User: How can a small helical protein grip a site made mostly of loops, where greasy methionines and aromatic rings lie among charged groups? The target is a polyisoprenoid-binding protein from Gammaproteobacteria, and the binder is a 66-residue minibinder.

Target: MKKLIAAAILAAAAPLVSAADYTFDKVHTQILFSVSHMGFSNSNGAFVDFDGSFSFDEKDYSKSKVEVTIDTKSIDMNDATWNDHMMSEKWFNVAKFPTMMFKSKSVKKTGDKMFDVMGDLTLKGVTKSVTLKTKLNKVGTQMGKEKAGFSATATIDRTTFGMDTFAPMIGAEIPIRIEVEGVKK

Starting binder: SEEEKRRIRRRLERFLRRLKRGEVEIPEAELREAMAAYMGFAIKDKEIYDLMYRIWAKVKEIAARR

Predicted structure:
Amino acid sequence: MKKLIAAAILAAAAPLVSAADYTFDKVHTQILFSVSHMGFSNSNGAFVDFDGSFSFDEKDYSKSKVEVTIDTKSIDMNDATWNDHMMSEKWFNVAKFPTMMFKSKSVKKTGDKMFDVMGDLTLKGVTKSVTLKTKLNKVGTQMGKEKAGFSATATIDRTTFGMDTFAPMIGAEIPIRIEVEGVKK
Amino acid sequence: SEEEKRRIRRRLERFLRRLKRGEVEIPEAELREAMAAYMGFAIKDKEIYDLMYRIWAKVKEIAARR
């Protein structure tokens, strides 16, 4: 009797969920980065396989959360030889570290449709705090589904994750650019 | 070319041996620039890549002792 009443009360409290849940539209979600090649150019790369979800509250960004797992062997430097190097022990070591992960800790509004997602990035078994500087581009409806679109940037130092191969000739500072489309559950 | 790759490998091997013996007194910045000159070949040739990595690792080791 008491446990059933408590369960009913918790179920009745479900309308108090403040954030909407989204899945990634993986065709229109991109995880991009660049690395300096000896100061001559910036080589672009992507991770093309990832999974996760996020919740987003348009009225109170601080109630939002994100969790992403990235398949490290999905790295694409647009060159087969570069991809092989990146997957090797001296770089991502995908045999030992098949995934890297980002888990948000807090979200703070920084301006109109602008917010910081502070969280933990785990890369090569090392966890560091990273802030995603995020812009809300649009909330709308497409093909009968509610969608939300975001752009985000960050910069990390790969050497702090134990990936220092050829630093600084191959740049240690890694600009990250993320484009997201989410489909509301 | 294959001939150019063999020449580069020989130069890198000699340089690595001198580093291991402590016979190279090149400032780290100059050494980094010399390594950058061959990095383009390292992407395309496994032996040059491995030599460049070993040279880079040895230079890093030497710098950490100072």
């Amino acid at each position: 009797m008491k446990k059933l009443i408590a369960a009913a009360i918790l179920a009745a409290a479900a309308p108090l969920v403040s954030a909407a849940d989204y899945t990634f539209d993986k065709v229109h979600t991109q995880i991009l980065f660049s690395v300096s090649h000896m100061g001559f150019s910036n080589s672009n790369g992507a991770f093309v396989d990832f999974d996760g979800s996020f919740s987003f509250d348009e009225k109170d960004y601080s109630k939002s959360k994100v969790e992403v797992t990235i398949d490290t062997k999905s790295i694409d430097m647009n060159d087969a030889t570069w991809n092989d190097h990146m997957m090797s022990e001296k770089w991502f070591n995908v045999a030992k570290f098949p995934t890297m992960m980002f888990k948000s800790k807090s979200v703070k509004k920084t301006g109109d449709k602008m917010f910081d997602v502070m969280g933990d990035l785990t890369l090569k078994g090392v966890t560091k705090s990273v802030t995603l500087k995020t812009k809300l581009n649009k909330v709308g409806t497409q093909m009968g589904k509610e969608k939300a679109g975001f752009s985000a940037t960050a910069t990390i130092d790969r050497t702090t994750f134990g990936m220092d191969t050829f630093a600084p000739m191959i740049g240690a500072e890694i600009p990250i650019r993320i484009e997201v489309e989410g489909v509301k559950k | 070319s294959e001939e150019e790759k063999r020449r580069i490998r020989r130069r890198l091997e000699r340089f690595l041996r001198r580093l291991k013996r402590g016979e190279v007194e090149i400032p780290e910045a100059e050494l980094r620039e010399a390594m950058a000159a061959y990095m383009g070949f390292a992407i395309k040739d496994k032996e040059i890549y491995d030599l460049m990595y070993r040279i880079w690792a040895k230079v890093k080791e030497i710098a950490a002792r100072r």

Advisor: It has to cover nonpolar surface while leaving polar groups with partners or water. Initially, binder helix 2 meets target M38, W82, H85, F166 and M169, while helix 3 reaches target H85, K90, W91 and the loop from D164 to A167. All structures and outcomes here are computed, not measured. Each round mutates the template, meaning the best design so far.

User: Round 1 is M35→H/I43→K, in helix 2. M35 touches target M169, while I43 rests on target W82 and hydrogen-bonds through its backbone to target H85. What happens?

Advisor: The variant is predicted to bind much more weakly, and no reliable placement on the target emerges. Polar groups probably suit these nonpolar contacts poorly, though either mutation could be responsible.

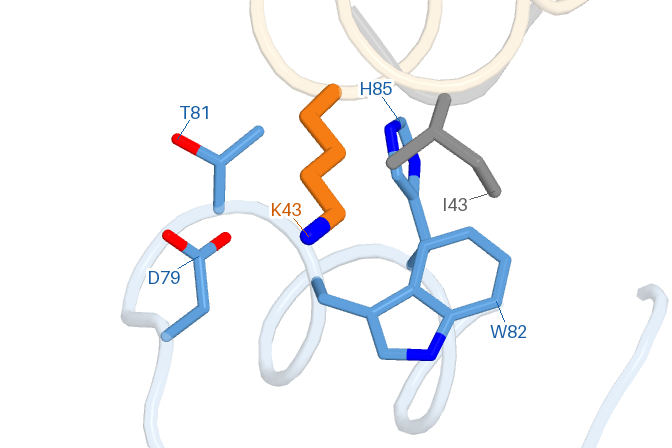
Binder I43→K near target D79, T81, W82 and H85, with the old side chain gray, the new one orange and target residues blue. Throughout, dashed lines are the polar contacts of just the one model drawn; only those that persist from model to model count as bonds in the text.

User: Round 2 is A34→L, at a helix 2 position with no steady target contact.

Advisor: This is predicted to improve binding, and L34 joins the template. Leucine makes no steady contact either, so the contacts don't explain the gain.

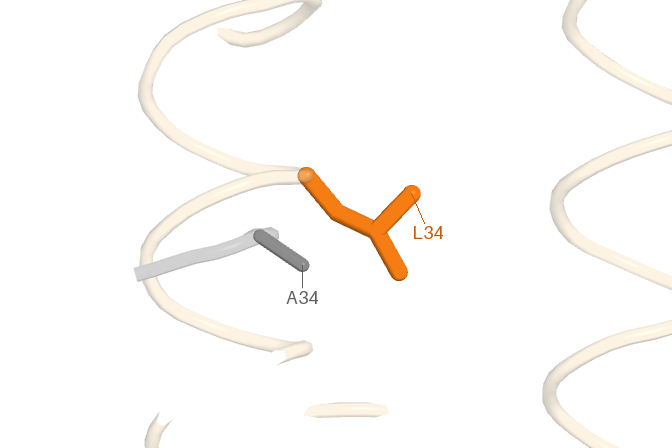
Binder A34→L, with no target residue close enough to draw.

User: And round 3, A57→V? That helix 3 alanine also lacks a regular target partner.

Advisor: Predicted binding is about the same, so the template keeps A57. Valine likewise stays off the target.

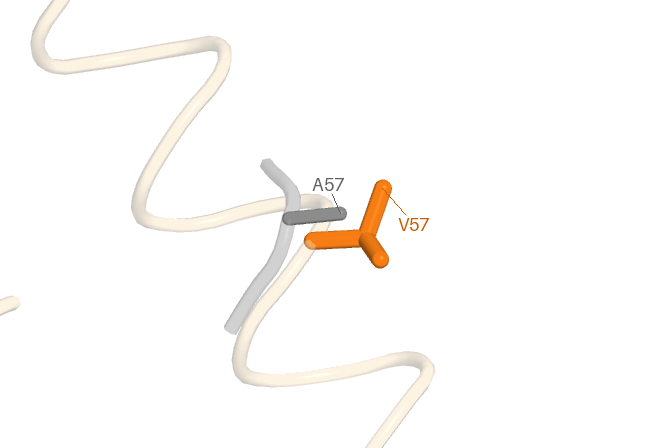
Binder A57→V, with no target residue within drawing range.

User: Round 4 is E2→L/M35→F. E2, in helix 1, is off the interface, and M35 now touches target M38, F166 and M169.

Advisor: The pair is predicted to boost binding, and both mutations carry forward. F35 meets the same partners and L2 has none, while binder I43 loses a contact with target T81 and binder M52 eases off target F166. A rigid ring may fill the nonpolar patch better, but its effect isn't isolated.

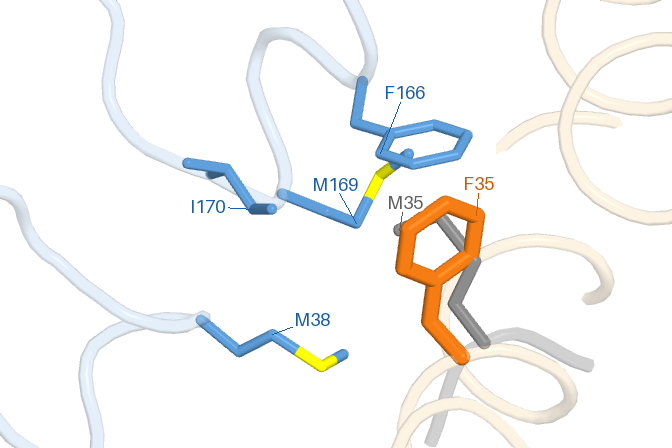
Binder M35→F among target M38, F166, M169 and I170.

User: Round 5 is I26→D/I43→K. I26 lies in a loop without target contacts, and I43 now leans on both W82 and H85 of the target.

Advisor: Predicted binding is weaker. K43 still touches W82 but loses both the packing and the backbone hydrogen bond with H85. That may be the cost, although aspartate could also disturb the binder's loop.

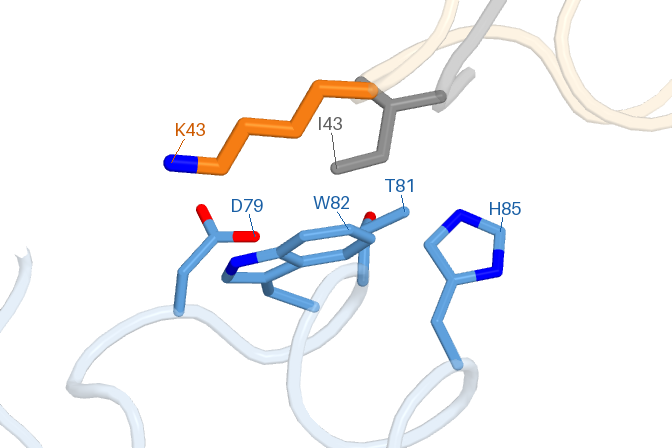
Binder I43→K beside target D79, T81, W82 and H85.

User: What about round 6, Y49→Q/Y53→R, in helix 3? Y49 touches target H85 and F166 and hydrogen-bonds to target W91. Y53 lies against target K90, T165 and F166.

Advisor: This is predicted to impair binding severely, leaving no dependable model of the complex. Removing both rings probably strips much of the cover from F166, and arginine may also repel K90.

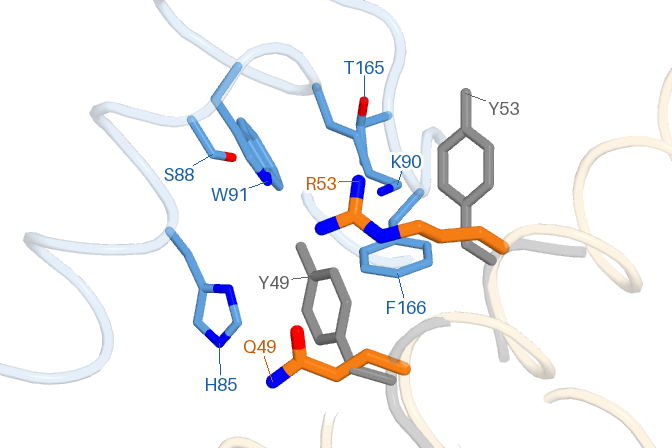
Binder Y49→Q/Y53→R laid onto the template's pose, near target H85, K90, W91, T165 and F166.

User: Round 7 is A37→L, in helix 2, where the alanine has no lasting target contact.

Advisor: Predicted binding is essentially unchanged, and A37 stays. The larger side chain finds no target partner either.

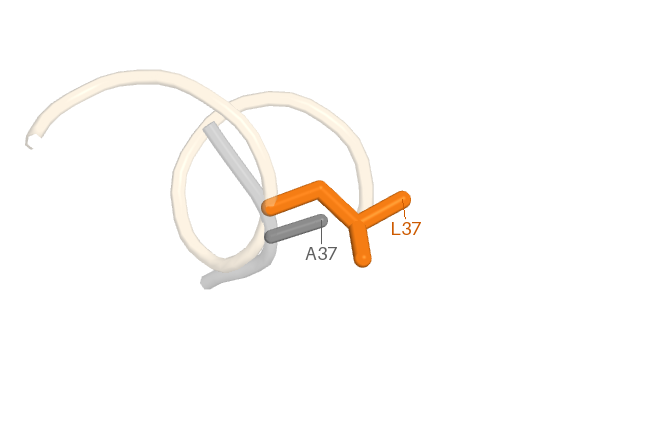
Binder A37→L, with no target residue near enough to show.

User: Round 8 is Y49→H/W56→Y. Y49 engages target H85, W91 and F166. W56, in helix 3, covers target D164, T165 and F166 and hydrogen-bonds to the backbone of target A167.

Advisor: The variant is predicted to bind far more weakly. Yet H49 keeps the same partners, and Y56 bonds to the target backbone at D164 and A167 while touching T165, F166, A167 and M169. Helix 2 gains some contacts, though binder I43 loses its packing against H85. The contacts don't readily explain so large a drop; perhaps smaller rings fit less snugly.

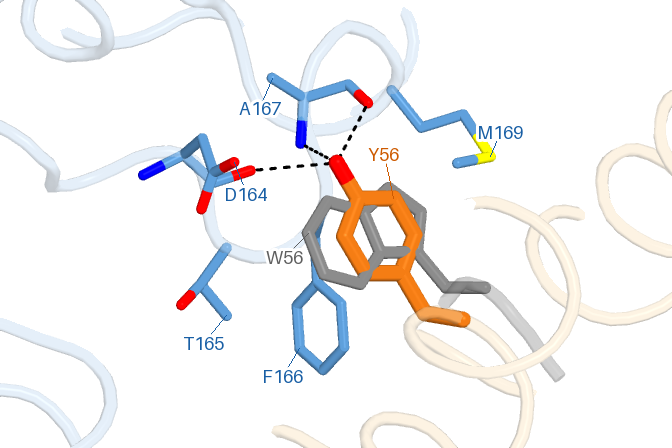
Binder W56→Y beside target D164, T165, F166, A167 and M169.

User: Round 9 is L31→I/Y49→Q. L31, in helix 2, touches target M169, and Y49 spans target H85, W91 and F166.

Advisor: Predicted binding is much weaker, and the binder's position becomes uncertain. Both variants carrying Q49 behave this way, which suggests the ring matters, although neither changes it alone.

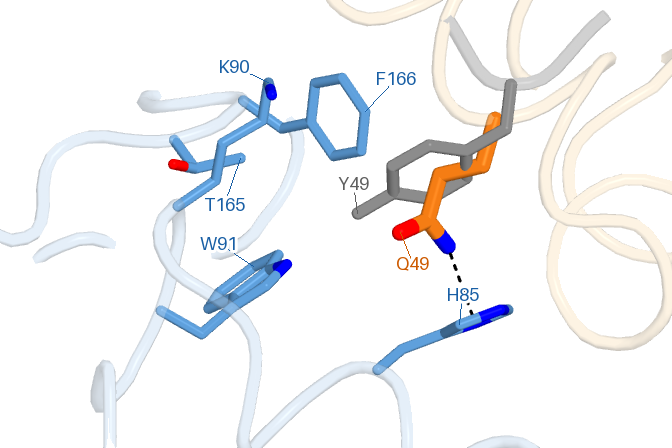
Binder Y49→Q near target H85, K90, W91, T165 and F166.

User: How does round 10, Y53→W/W56→H, fare? Y53 meets target K90, T165 and F166, and W56 lies along target D164 to A167.

Advisor: It is predicted to diminish binding sharply. W53 retains K90 and F166, and H56 touches F166 and A167 and bonds to their backbone. Neither covers D164 or T165, so hydrogen bonds may not make up for the lost packing.

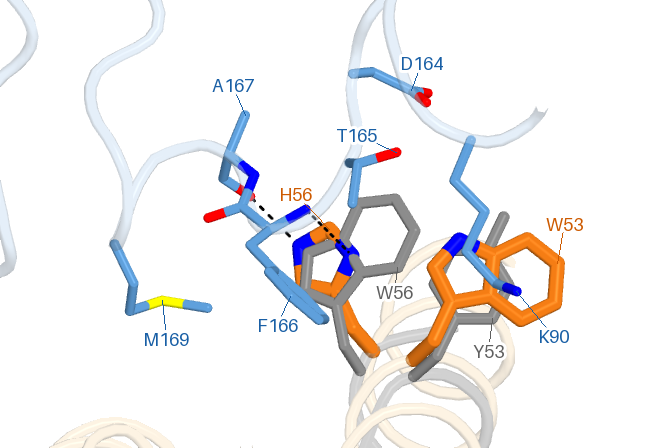
Binder Y53→W/W56→H with target K90, D164 to A167, and M169.

User: Round 11 is I43→S/E61→K. I43 sits against target W82 and H85, while E61, in helix 3, has no steady partner.

Advisor: This design is predicted to bind more weakly. S43 touches W82, adds a hydrogen bond to it and keeps the backbone bond to H85, but no longer packs against H85. Serine may be too small to span both, though the charge reversal at 61 could contribute.

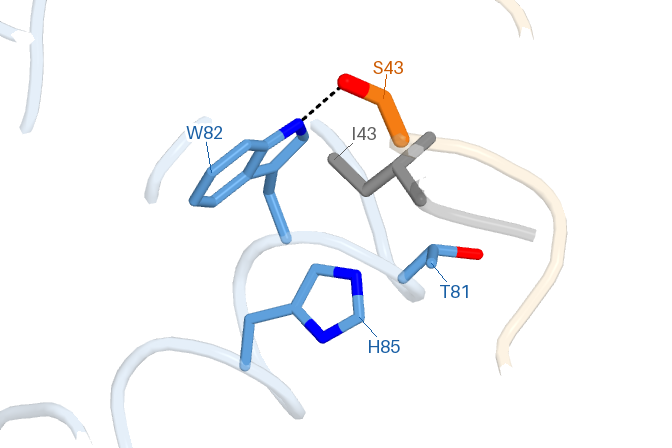
Binder I43→S beside target T81, W82 and H85.

User: Round 12 is M52→I/W56→H. M52, in helix 3, only grazes target F166, and W56 covers target D164 to F166 and bonds to A167.

Advisor: Predicted binding is far weaker. I52 now presses against F166, while H56 touches T165 and F166 and bonds to the loop's backbone but misses D164. As in round 10, binder I43 also slips off target H85. Losing tryptophan's broad ring is the likely common cause.

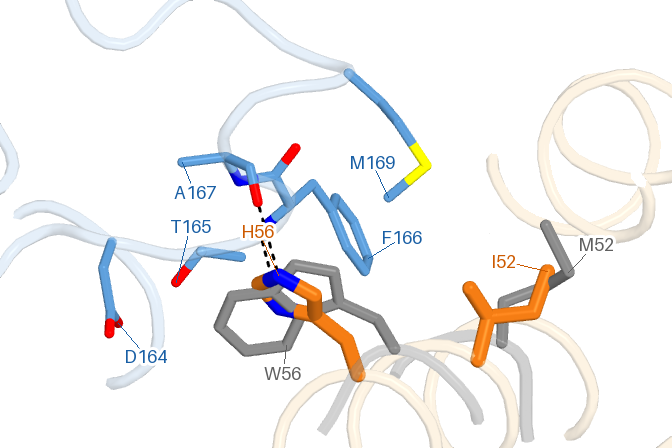
Binder M52→I/W56→H near target D164 to A167 and M169.

User: Round 13 is L31→G/D50→L. L31 contacts target M169, and D50, in helix 3, just brushes target K90.

Advisor: Together they are predicted to impair binding greatly. Neither new residue holds a target contact, and binder R32 takes up M169 instead. Glycine removes a nonpolar side chain and may loosen the helix, while leucine removes a negative charge near K90; either could matter.

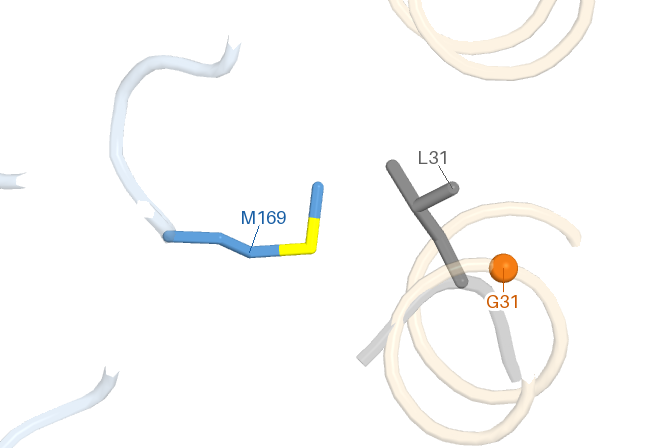
Binder L31→G beside target M169.

User: Round 14 is A29→E/I43→R. A29, in helix 2, is off the interface, and I43 contacts target W82 and H85.

Advisor: The pair is predicted to diminish binding. E29 finds no partner, while R43 keeps W82 and forms a salt bridge with target D79 but loses H85. As with lysine and serine, a polar side chain seems a poor substitute against these two rings.

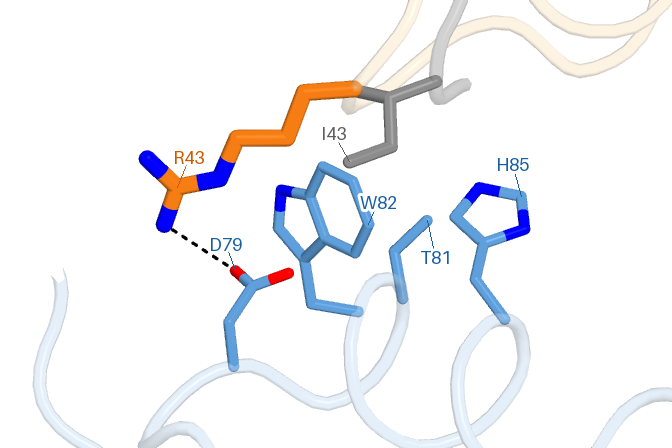
Binder I43→R with target D79, T81, W82 and H85.

User: Round 15 is M52→L/I55→V, in helix 3. M52 skims target F166, and I55 has no steady target contact.

Advisor: The variant is predicted to bind more tightly and becomes the template. L52 settles against F166, while V55 stays off the target. Leucine's shape may suit that ring, but the two mutations aren't separated.

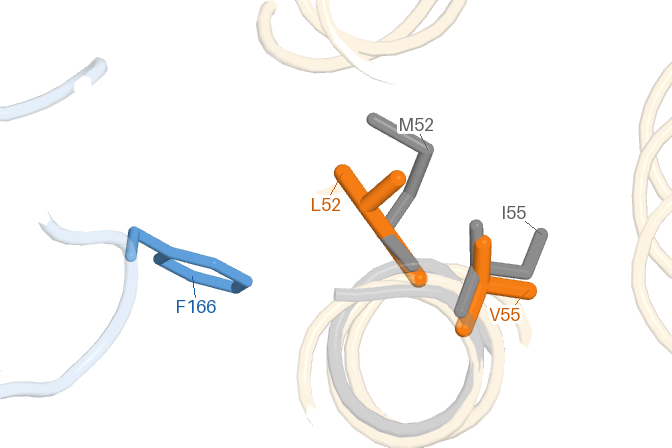
Binder M52→L/I55→V with target F166.

User: Round 16 is R32→Y/W56→R. In this template R32, in helix 2, touches target M38, and W56 still lines target D164 to A167.

Advisor: Predicted binding is much weaker, with no trustworthy arrangement of the two proteins. Arginine probably cannot replace tryptophan's flat surface, even near acidic D164, although Y32 may share the blame.

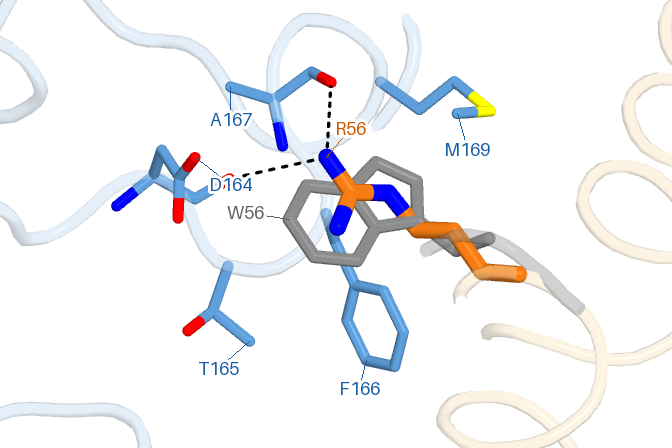
Binder W56→R near target D164 to A167 and M169.

User: Round 17 is D50→Y/L52→Y. D50 now forms a salt bridge with target K90, and L52 rests on target F166.

Advisor: This is predicted to bind far more weakly. Y52 still touches F166, but Y50 has no partner, and binder Y49 loses a contact with K90. The missing salt bridge, crowding at 52, or both could account for it.

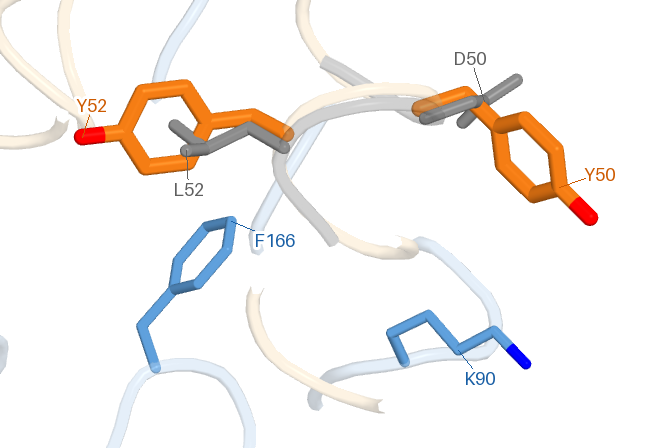
Binder D50→Y/L52→Y beside target K90 and F166.

User: Round 18 is F35→L/L52→M. F35 now reaches target M38, F166, M169 and I170, and L52 meets target F166.

Advisor: These mutations are predicted to impair binding. M52 still touches F166, and L35 keeps every partner except I170, while binder R32 and A36 lose target M38. This fits a preference for F35 and L52 without isolating either.

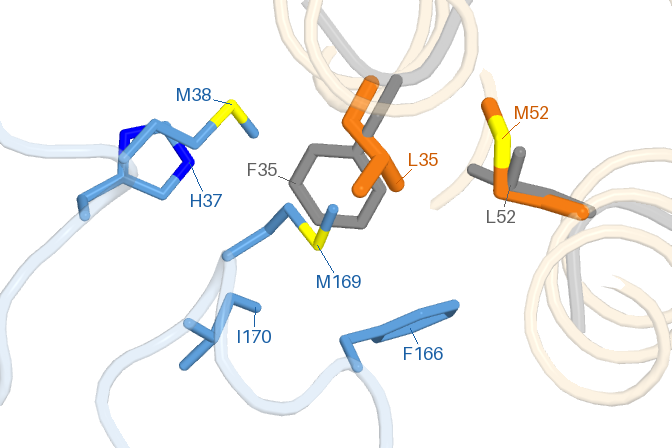
Binder F35→L/L52→M among target H37, M38, F166, M169 and I170.

User: Which design is best overall?

Advisor: The template from round 15, which carries E2→L/A34→L/M35→F/M52→L/I55→V. It is predicted to bind far more tightly than the start, and its interface is modelled with confidence.

Final binder: SLEEKRRIRRRLERFLRRLKRGEVEIPEAELRELFAAYMGFAIKDKEIYDLLYRVWAKVKEIAARR

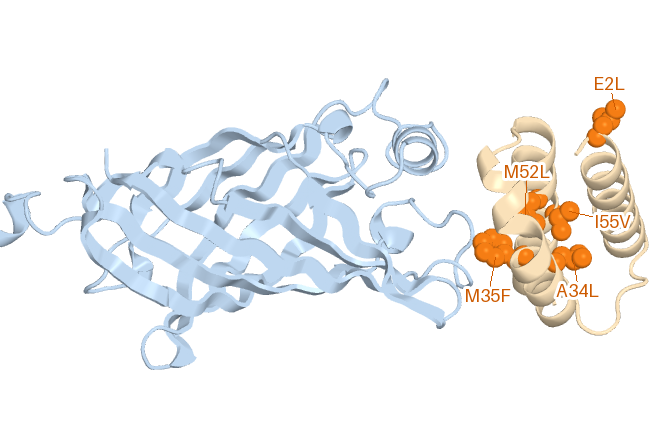
The whole final complex, with the target pale blue, the binder pale orange and side chains that differ from the start as orange spheres.

User: So what does this target want from a binder?

Advisor: The predictions favor a nonpolar enclosure around target F166, built from binder F35, M39, Y49, L52, Y53 and W56. Tryptophan at 56 and tyrosine at 49 each combine broad packing with a hydrogen bond, to the target's A167 backbone and W91 respectively, and tyrosine at 53 covers target K90 and T165. Phenylalanine appears to suit the methionine-rich patch facing 35, leucine suits 31 and 52, and isoleucine at 43 spans target W82 and H85. Binder D50 and K60 add salt bridges to target K90 and D164.

The predictions disfavor polar replacements at 35 and 43, smaller or nonaromatic side chains at 49 and 56, and probably glycine at 31 or loss of the acid at 50. New hydrogen bonds or salt bridges don't appear to repay lost packing. Because these preferences come from paired mutations, each remains an inference.